# Designing a minibinder against a bacterial ferredoxin

The target is a bacterial ferredoxin: MALRITDECINCDVCEPQCPNQAITMGPEIYEIDPSRCTECVGHFGEPQCQVVCPVECIEIDPDHTEGESVLMARYRALAGLEQAPGSDQAPAPSNAAAEDATSDR

The starting minibinder is: SPSPKYARYLYMASLKISRELIKLLPEVRDEFERLIDKLEYAMYRFVNIRVSEETWREVMRAYLEFVRLVREVLRRLRSR

Folding the sequences together gives this model.
């Protein structure tokens, strides 16, 4: 499934821009992770970027929703548009995922 | 995605965190101030001098060095 943010979150805003799937949004009190968009960065990075940058270590695997890599990869493909529509021109020429790859680790 | 806005977020978060931890453990003040100065300089270069992959990596390196200290201090406070 996904990662989750615990009540230790200090609302420092550093994790949200690191998410390649825009899974992180500000909730009523702390940041929250949308489990339908979180791939644990499978498909984009070797490790979850939100965990890398969180200074207080308040982002953890959601114990109620541990998912295998194949499920996370399928979600990655659905979100990134790598699951091609049959013969469709619906995929826009610029890919947001490609722009994010240029910034992370090289 | 690296951006001047995000570099400022990293700096502002670090500044706020360092102030709180210095209140709890005043003996860490000098090291936090050194790391904050390092991050501020890296952010200044990325934001005001040259937006590039190299200057962004400098920002991230300084920020992650700061994060390492934060995590160490929090572990010590939790073990009191």
């Amino acid at each position: 499934m996904a990662l989750r943010i615990t009540d230790e979150c200090i609302n420092c805003d550093v994790c949200e821009p690191q998410c390649p799937n825009q899974a992180i949004t500000m909730g009523p009190e702390i940041y929250e992770i949308d489990p339908s968009r979180c791939t644990e960065c499978v498909g984009h990075f070797g490790e979850p970027q939100c965990q890398v940058v969180c200074p207080v270590e308040c982002i953890e695997i959601d114990p109620d929703h541990t998912e295998g890599e194949s499920v996370l990869m399928a979600r990655y493909r659905a979100l990134a548009g790598l699951e091609q529509a049959p013969g469709s021109d619906q995929a826009p020429a610029p890919s947001n995922a490609a722009a994010e790859d240029a910034t992370s680790d090289r | 995605s690296p951006s001047p806005k995000y570099a400022r977020y990293l700096y502002m978060a670090s500044l706020k965190i360092s102030r709180e931890l210095i209140k709890l453990l005043p003996e860490v003040r000098d090291e936090f101030e050194r790391l904050i100065d390092k991050l501020e300089y890296a952010m200044y270069r990325f934001v005001n001098i040259r937006v590039s992959e190299e200057t962004w990596r400098e920002v991230m390196r300084a920020y992650l060095e700061f994060v390492r200290l934060v995590r160490e201090v929090l572990r010590r406070l939790r073990s009191r």

All structures and binding effects described here are computed predictions, not experimental measurements.

## 1. Position 1

The first mutant changes S to I at position 1, and predicted binding is weaker. S1 sits in the binder's N-terminal loop, making a backbone-to-backbone hydrogen bond with target P17. The mutant cannot be placed reliably on the target, which a backbone contact does not readily explain. The starting design remains the template, the best design so far.

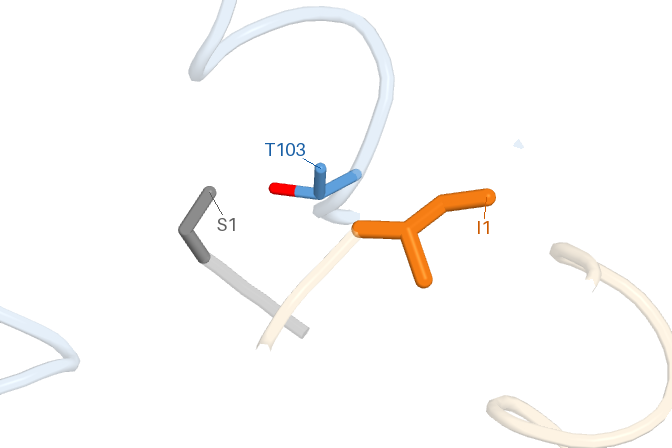
S to I at position 1, overlaid on the earlier pose near target T103, with the old side chain gray, the new one orange and target residues blue. The close-ups each come from a single predicted structure, whose polar contacts are dashed; some don't hold up in repeat predictions, and the text doesn't count them.

## 2. Positions 6, 57 and 63

With Y to W at position 6, R to S at position 57 and Y to F at position 63, the modelled interface deteriorates sharply. In the template, Y6 on helix 1 lies against target V14, P17 and Q18, hydrogen bonding to Q18 and the V14 backbone. Binder Y63 on helix 3 packs against target V53 and bonds to its backbone, while R57 on that helix has no lasting contact.

No dependable binding mode emerges. Losing both tyrosine hydroxyls is a plausible cause, but the substitutions cannot be judged separately. None is kept.

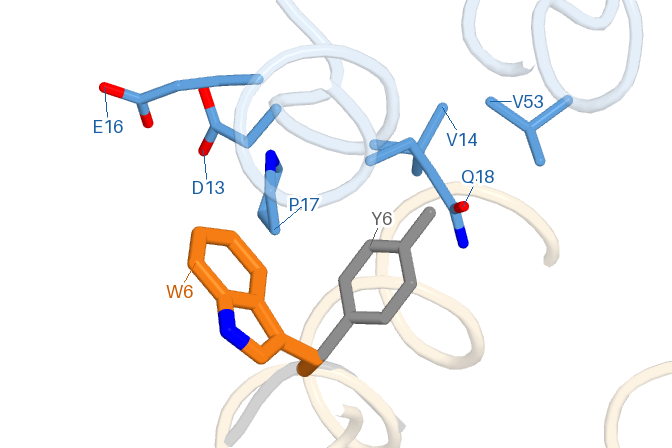
Y to W at position 6, overlaid on the earlier pose, with target residues including V14, P17 and Q18.

## 3. Position 16

Changing K to R at position 16 improves the modelled interface. The lysine on helix 1 only grazes target I10, whereas arginine hydrogen bonds to the backbones of target I10 and N11. Its broad guanidinium group probably bridges neighbouring carbonyls more easily than a single amine can. This mutant becomes the template.

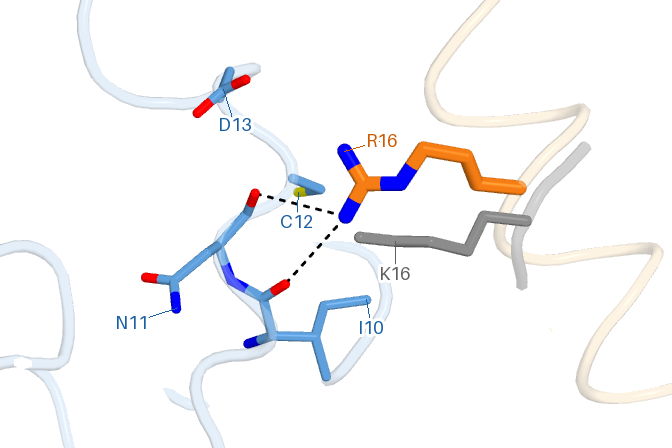
K to R at position 16, beside target I10, N11, C12 and D13.

## 4. Positions 1, 16 and 60

This mutant combines S to E at position 1, R to A at position 16 and M to E at position 60, and is expected to be a much weaker binder. Binder S1 only brushes target P17 and Q18, as M60 on helix 3 does target Q18 and V53.

The mutant's placement is uncertain, but alanine cannot reproduce the arginine's hydrogen bonds, and the acidic target may repel the added glutamates. The template is unchanged.

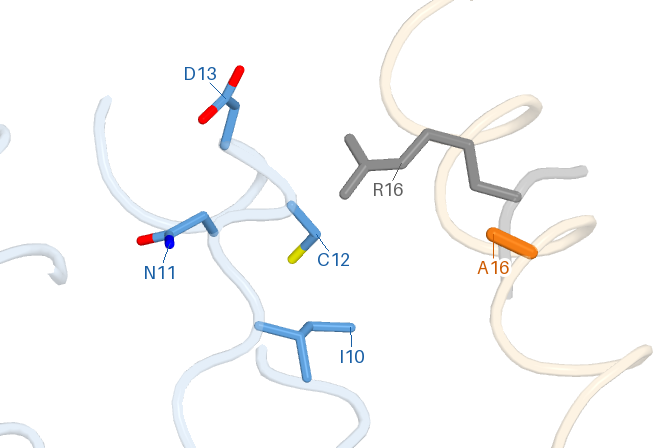
R to A at position 16, with target I10, N11, C12 and D13.

## 5. Positions 70, 74 and 78

Helix 3 receives V to A at position 70, L to I at position 74 and R to K at position 78. Predicted binding is stronger. A70 gives up most of the valine's packing against target P55, I74 retains contact with target V56, and K78 preserves a salt bridge to target E8. These contacts do not explain the gain, and no single substitution can be credited. All three enter the template.

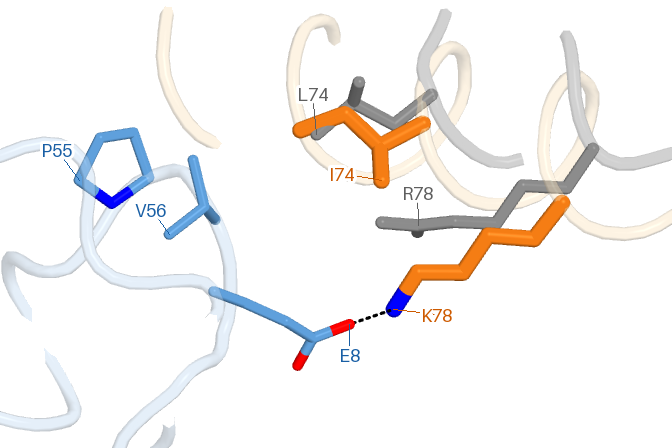
L to I at position 74 and R to K at position 78, with target E8, P55 and V56.

## 6. Position 75

Substituting R to A at position 75 leaves predicted binding about the same. Helix 3 loses a salt bridge to target E57, so that pairing seems to contribute little, as is common for salt bridges exposed to water. The template keeps R75.

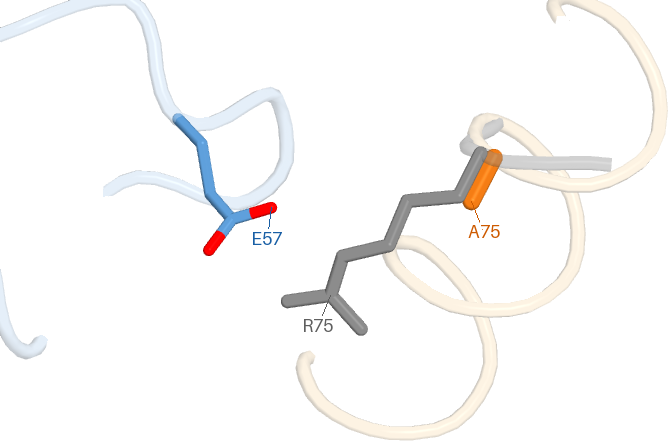
R to A at position 75, next to target E57.

## 7. Position 37

After D to E at position 37, the modelled interface is essentially unchanged. This site is on helix 2, and neither acid makes a persistent target contact. The substitution is not carried forward.

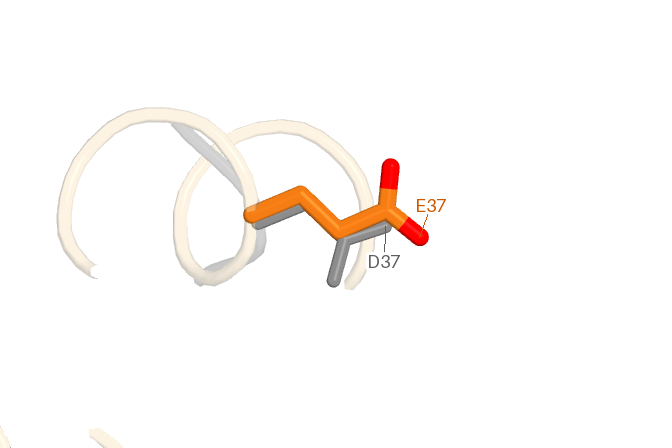
D to E at position 37, with no target residue near enough to show.

## 8. Positions 1, 71 and 74

Together, S to W at position 1, R to Y at position 71 and I to V at position 74 make predicted binding far weaker. The template's R71 on helix 3 hydrogen bonds to the backbones of target Q51, V52 and C54 and rests against target E57. Binder I74 contacts target V56, and S1 just reaches target P17.

The mutant yields no trustworthy complex. Losing the arginine's bonds is the likeliest cause, although the other substitutions may contribute. The template stands.

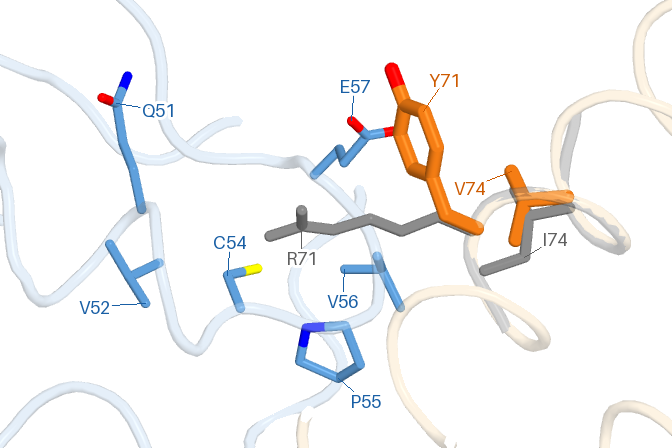
R to Y at position 71 and I to V at position 74, overlaid on the earlier pose, with target Q51, V52 and C54 through E57.

## 9. Position 6

With Y to D at position 6, the modelled interface deteriorates severely. Tyrosine provides packing and hydrogen bonds across the patch formed by target V14, P17 and Q18, while aspartate holds no stable contact. It is probably too short for this patch, and its charge is a poor match for an acidic target. Y6 stays.

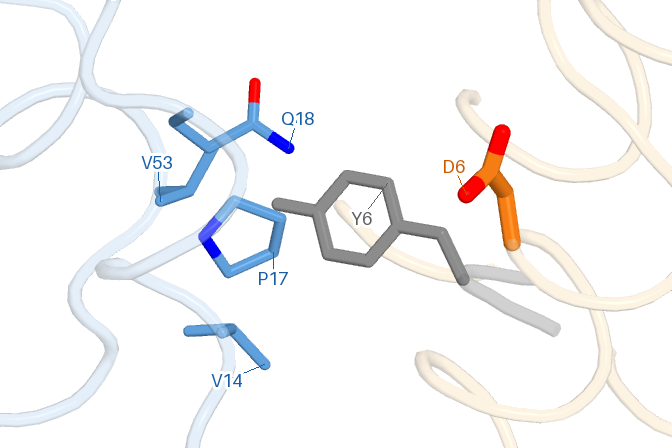
Y to D at position 6, with target V14, P17, Q18 and V53.

## 10. Position 71

Here R to Y at position 71 is made alone, and the mutant is expected to be a far weaker binder. Again there is no reliable placement, so this substitution does heavy damage without help from positions 1 and 74. A single phenolic hydroxyl presumably cannot replace the guanidinium's bonds to the backbones of target Q51, V52 and C54. The template retains R71.

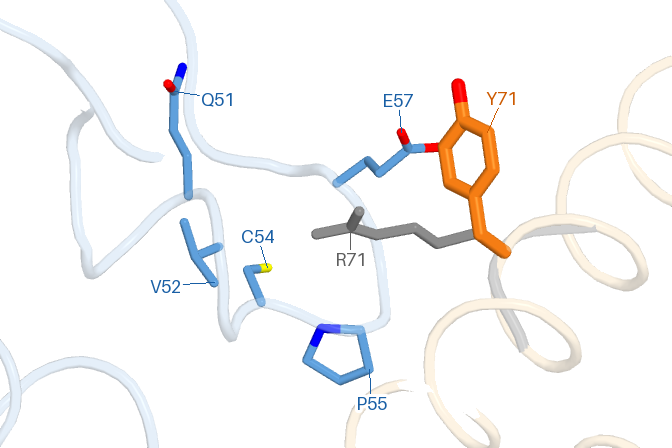
R to Y at position 71, overlaid on the earlier pose, with target Q51, V52, C54, P55 and E57.

## 11. Position 30

A charge reversal, D to R at position 30, makes no appreciable difference to predicted binding. Neither residue steadily engages the target from helix 2, suggesting that extra positive charge away from the interface offers little. The template keeps D30.

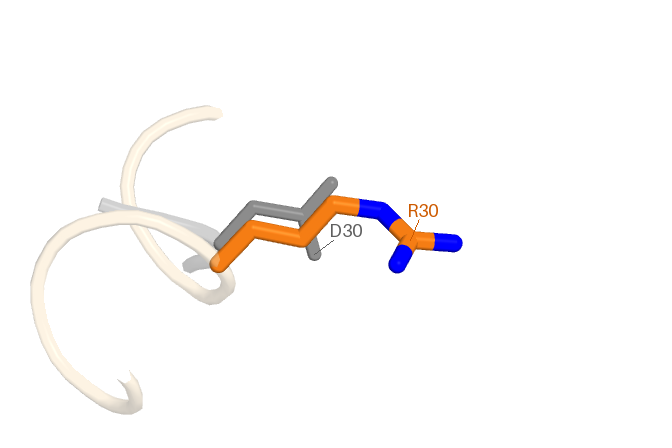
D to R at position 30, with no target residue close enough to draw.

## 12. Position 63

Changing Y to V at position 63 gives much weaker predicted binding. Tyrosine both packs against target V53 and hydrogen bonds to its backbone, whereas the mutant has no well-defined position on the target. Valine probably fails because it lacks both the reach and a side-chain donor. It is discarded.

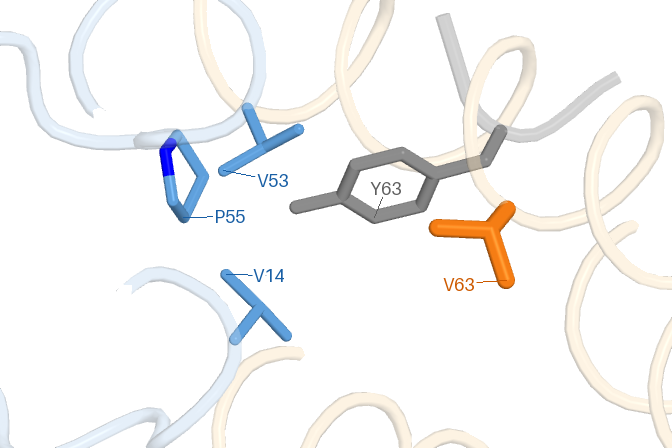
Y to V at position 63, with target V14, V53 and P55.

## 13. Position 9

With Y to I at position 9, the design is expected to be a stronger binder. The tyrosine on helix 1 lies against target D13; isoleucine keeps that contact and adds target V14. The extra nonpolar packing plausibly accounts for the gain. This mutant becomes the template.

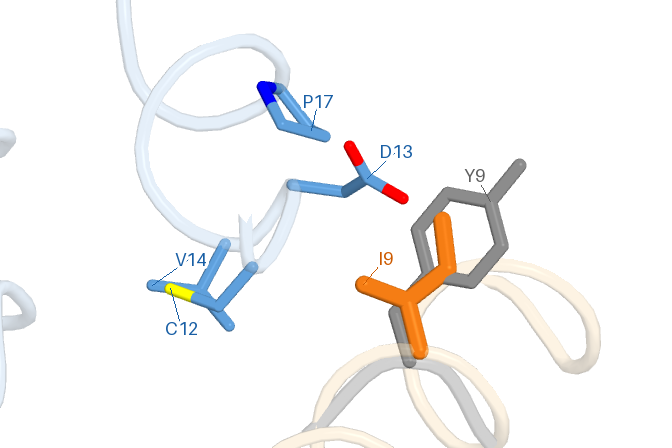
Y to I at position 9, with target C12, D13, V14 and P17.

## 14. Position 64

The substitution L to P at position 64 makes the modelled interface deteriorate greatly. Leucine packs against target V52, and proline loses that contact. Lacking a backbone NH, proline may also distort helix 3, which carries Y63 and R71. L64 is retained.

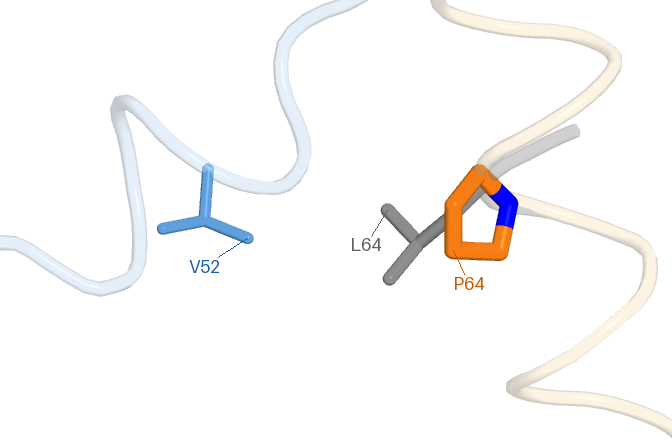
L to P at position 64, beside target V52.

## 15. Positions 9, 17 and 76

This mutant carries I to K at position 9, I to L at position 17 and R to E at position 76. Predicted binding is weaker. On helix 1, K9 touches target D13 but loses V14, while L17 keeps the isoleucine's contacts with target I10 and P55. Position 76 on helix 3 has no consistent contact either way.

Elsewhere, binder R16 loses its bond to the target I10 backbone, and binder R71 loses a salt bridge to target E57. These losses may add up, but cannot be assigned to one substitution. The template is unchanged.

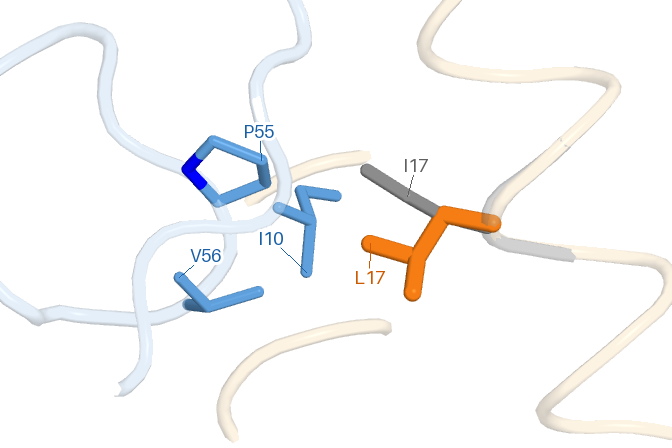
I to L at position 17, with the old binder overlaid on the new pose near target I10, P55 and V56.

## 16. Position 63

With Y to W at position 63, predicted binding stays about level. Tryptophan keeps the hydrogen bond to the target V53 backbone, while its packing shifts from V53 to target V14 and P55. Compared with valine, this suggests that the site suits a large aromatic residue with a donor. The template keeps Y63.

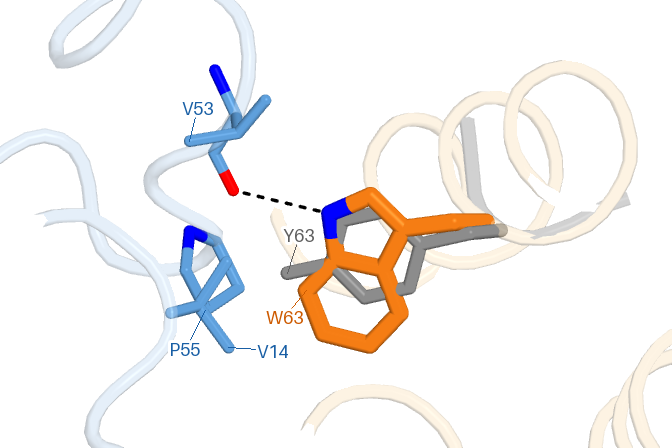
Y to W at position 63, with target V14, V53 and P55.

## The best design and what the predictions favor

The best design is mutant 13: SPSPKYARILYMASLRISRELIKLLPEVRDEFERLIDKLEYAMYRFVNIRVSEETWREVMRAYLEFVRLAREVIRRLKSR

It carries Y to I at position 9, K to R at position 16, V to A at position 70, L to I at position 74 and R to K at position 78. Its predicted binding is far stronger than that of the starting design.

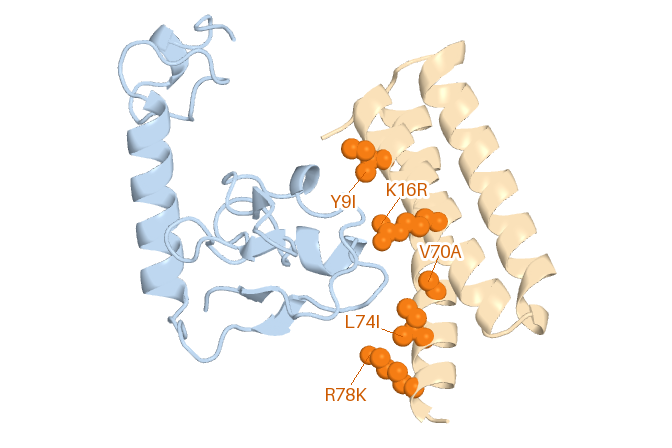
The final complex, with the target pale blue, the binder pale orange and side chains that differ from the start as orange spheres.

The predictions favor a binder whose helices 1 and 3 offer hydrogen bonds to the target's exposed backbone. That means arginine at positions 16 and 71, tyrosine at position 6, and tyrosine or tryptophan at position 63.

Around these, they favor aliphatic packing: binder I9 and L10 against target V14, I17 against target I10 and P55, L64 against target V52, V67 against target P55, and I74 against target V56. Binder K78 and R75 pair with target E8 and E57 respectively, though the R75 bridge appears dispensable.

The predictions argue against aspartate at position 6, valine at 63, proline at 64, tyrosine at 71 and, for less obvious reasons, isoleucine at 1. The substitutions tried on helix 2 make little difference.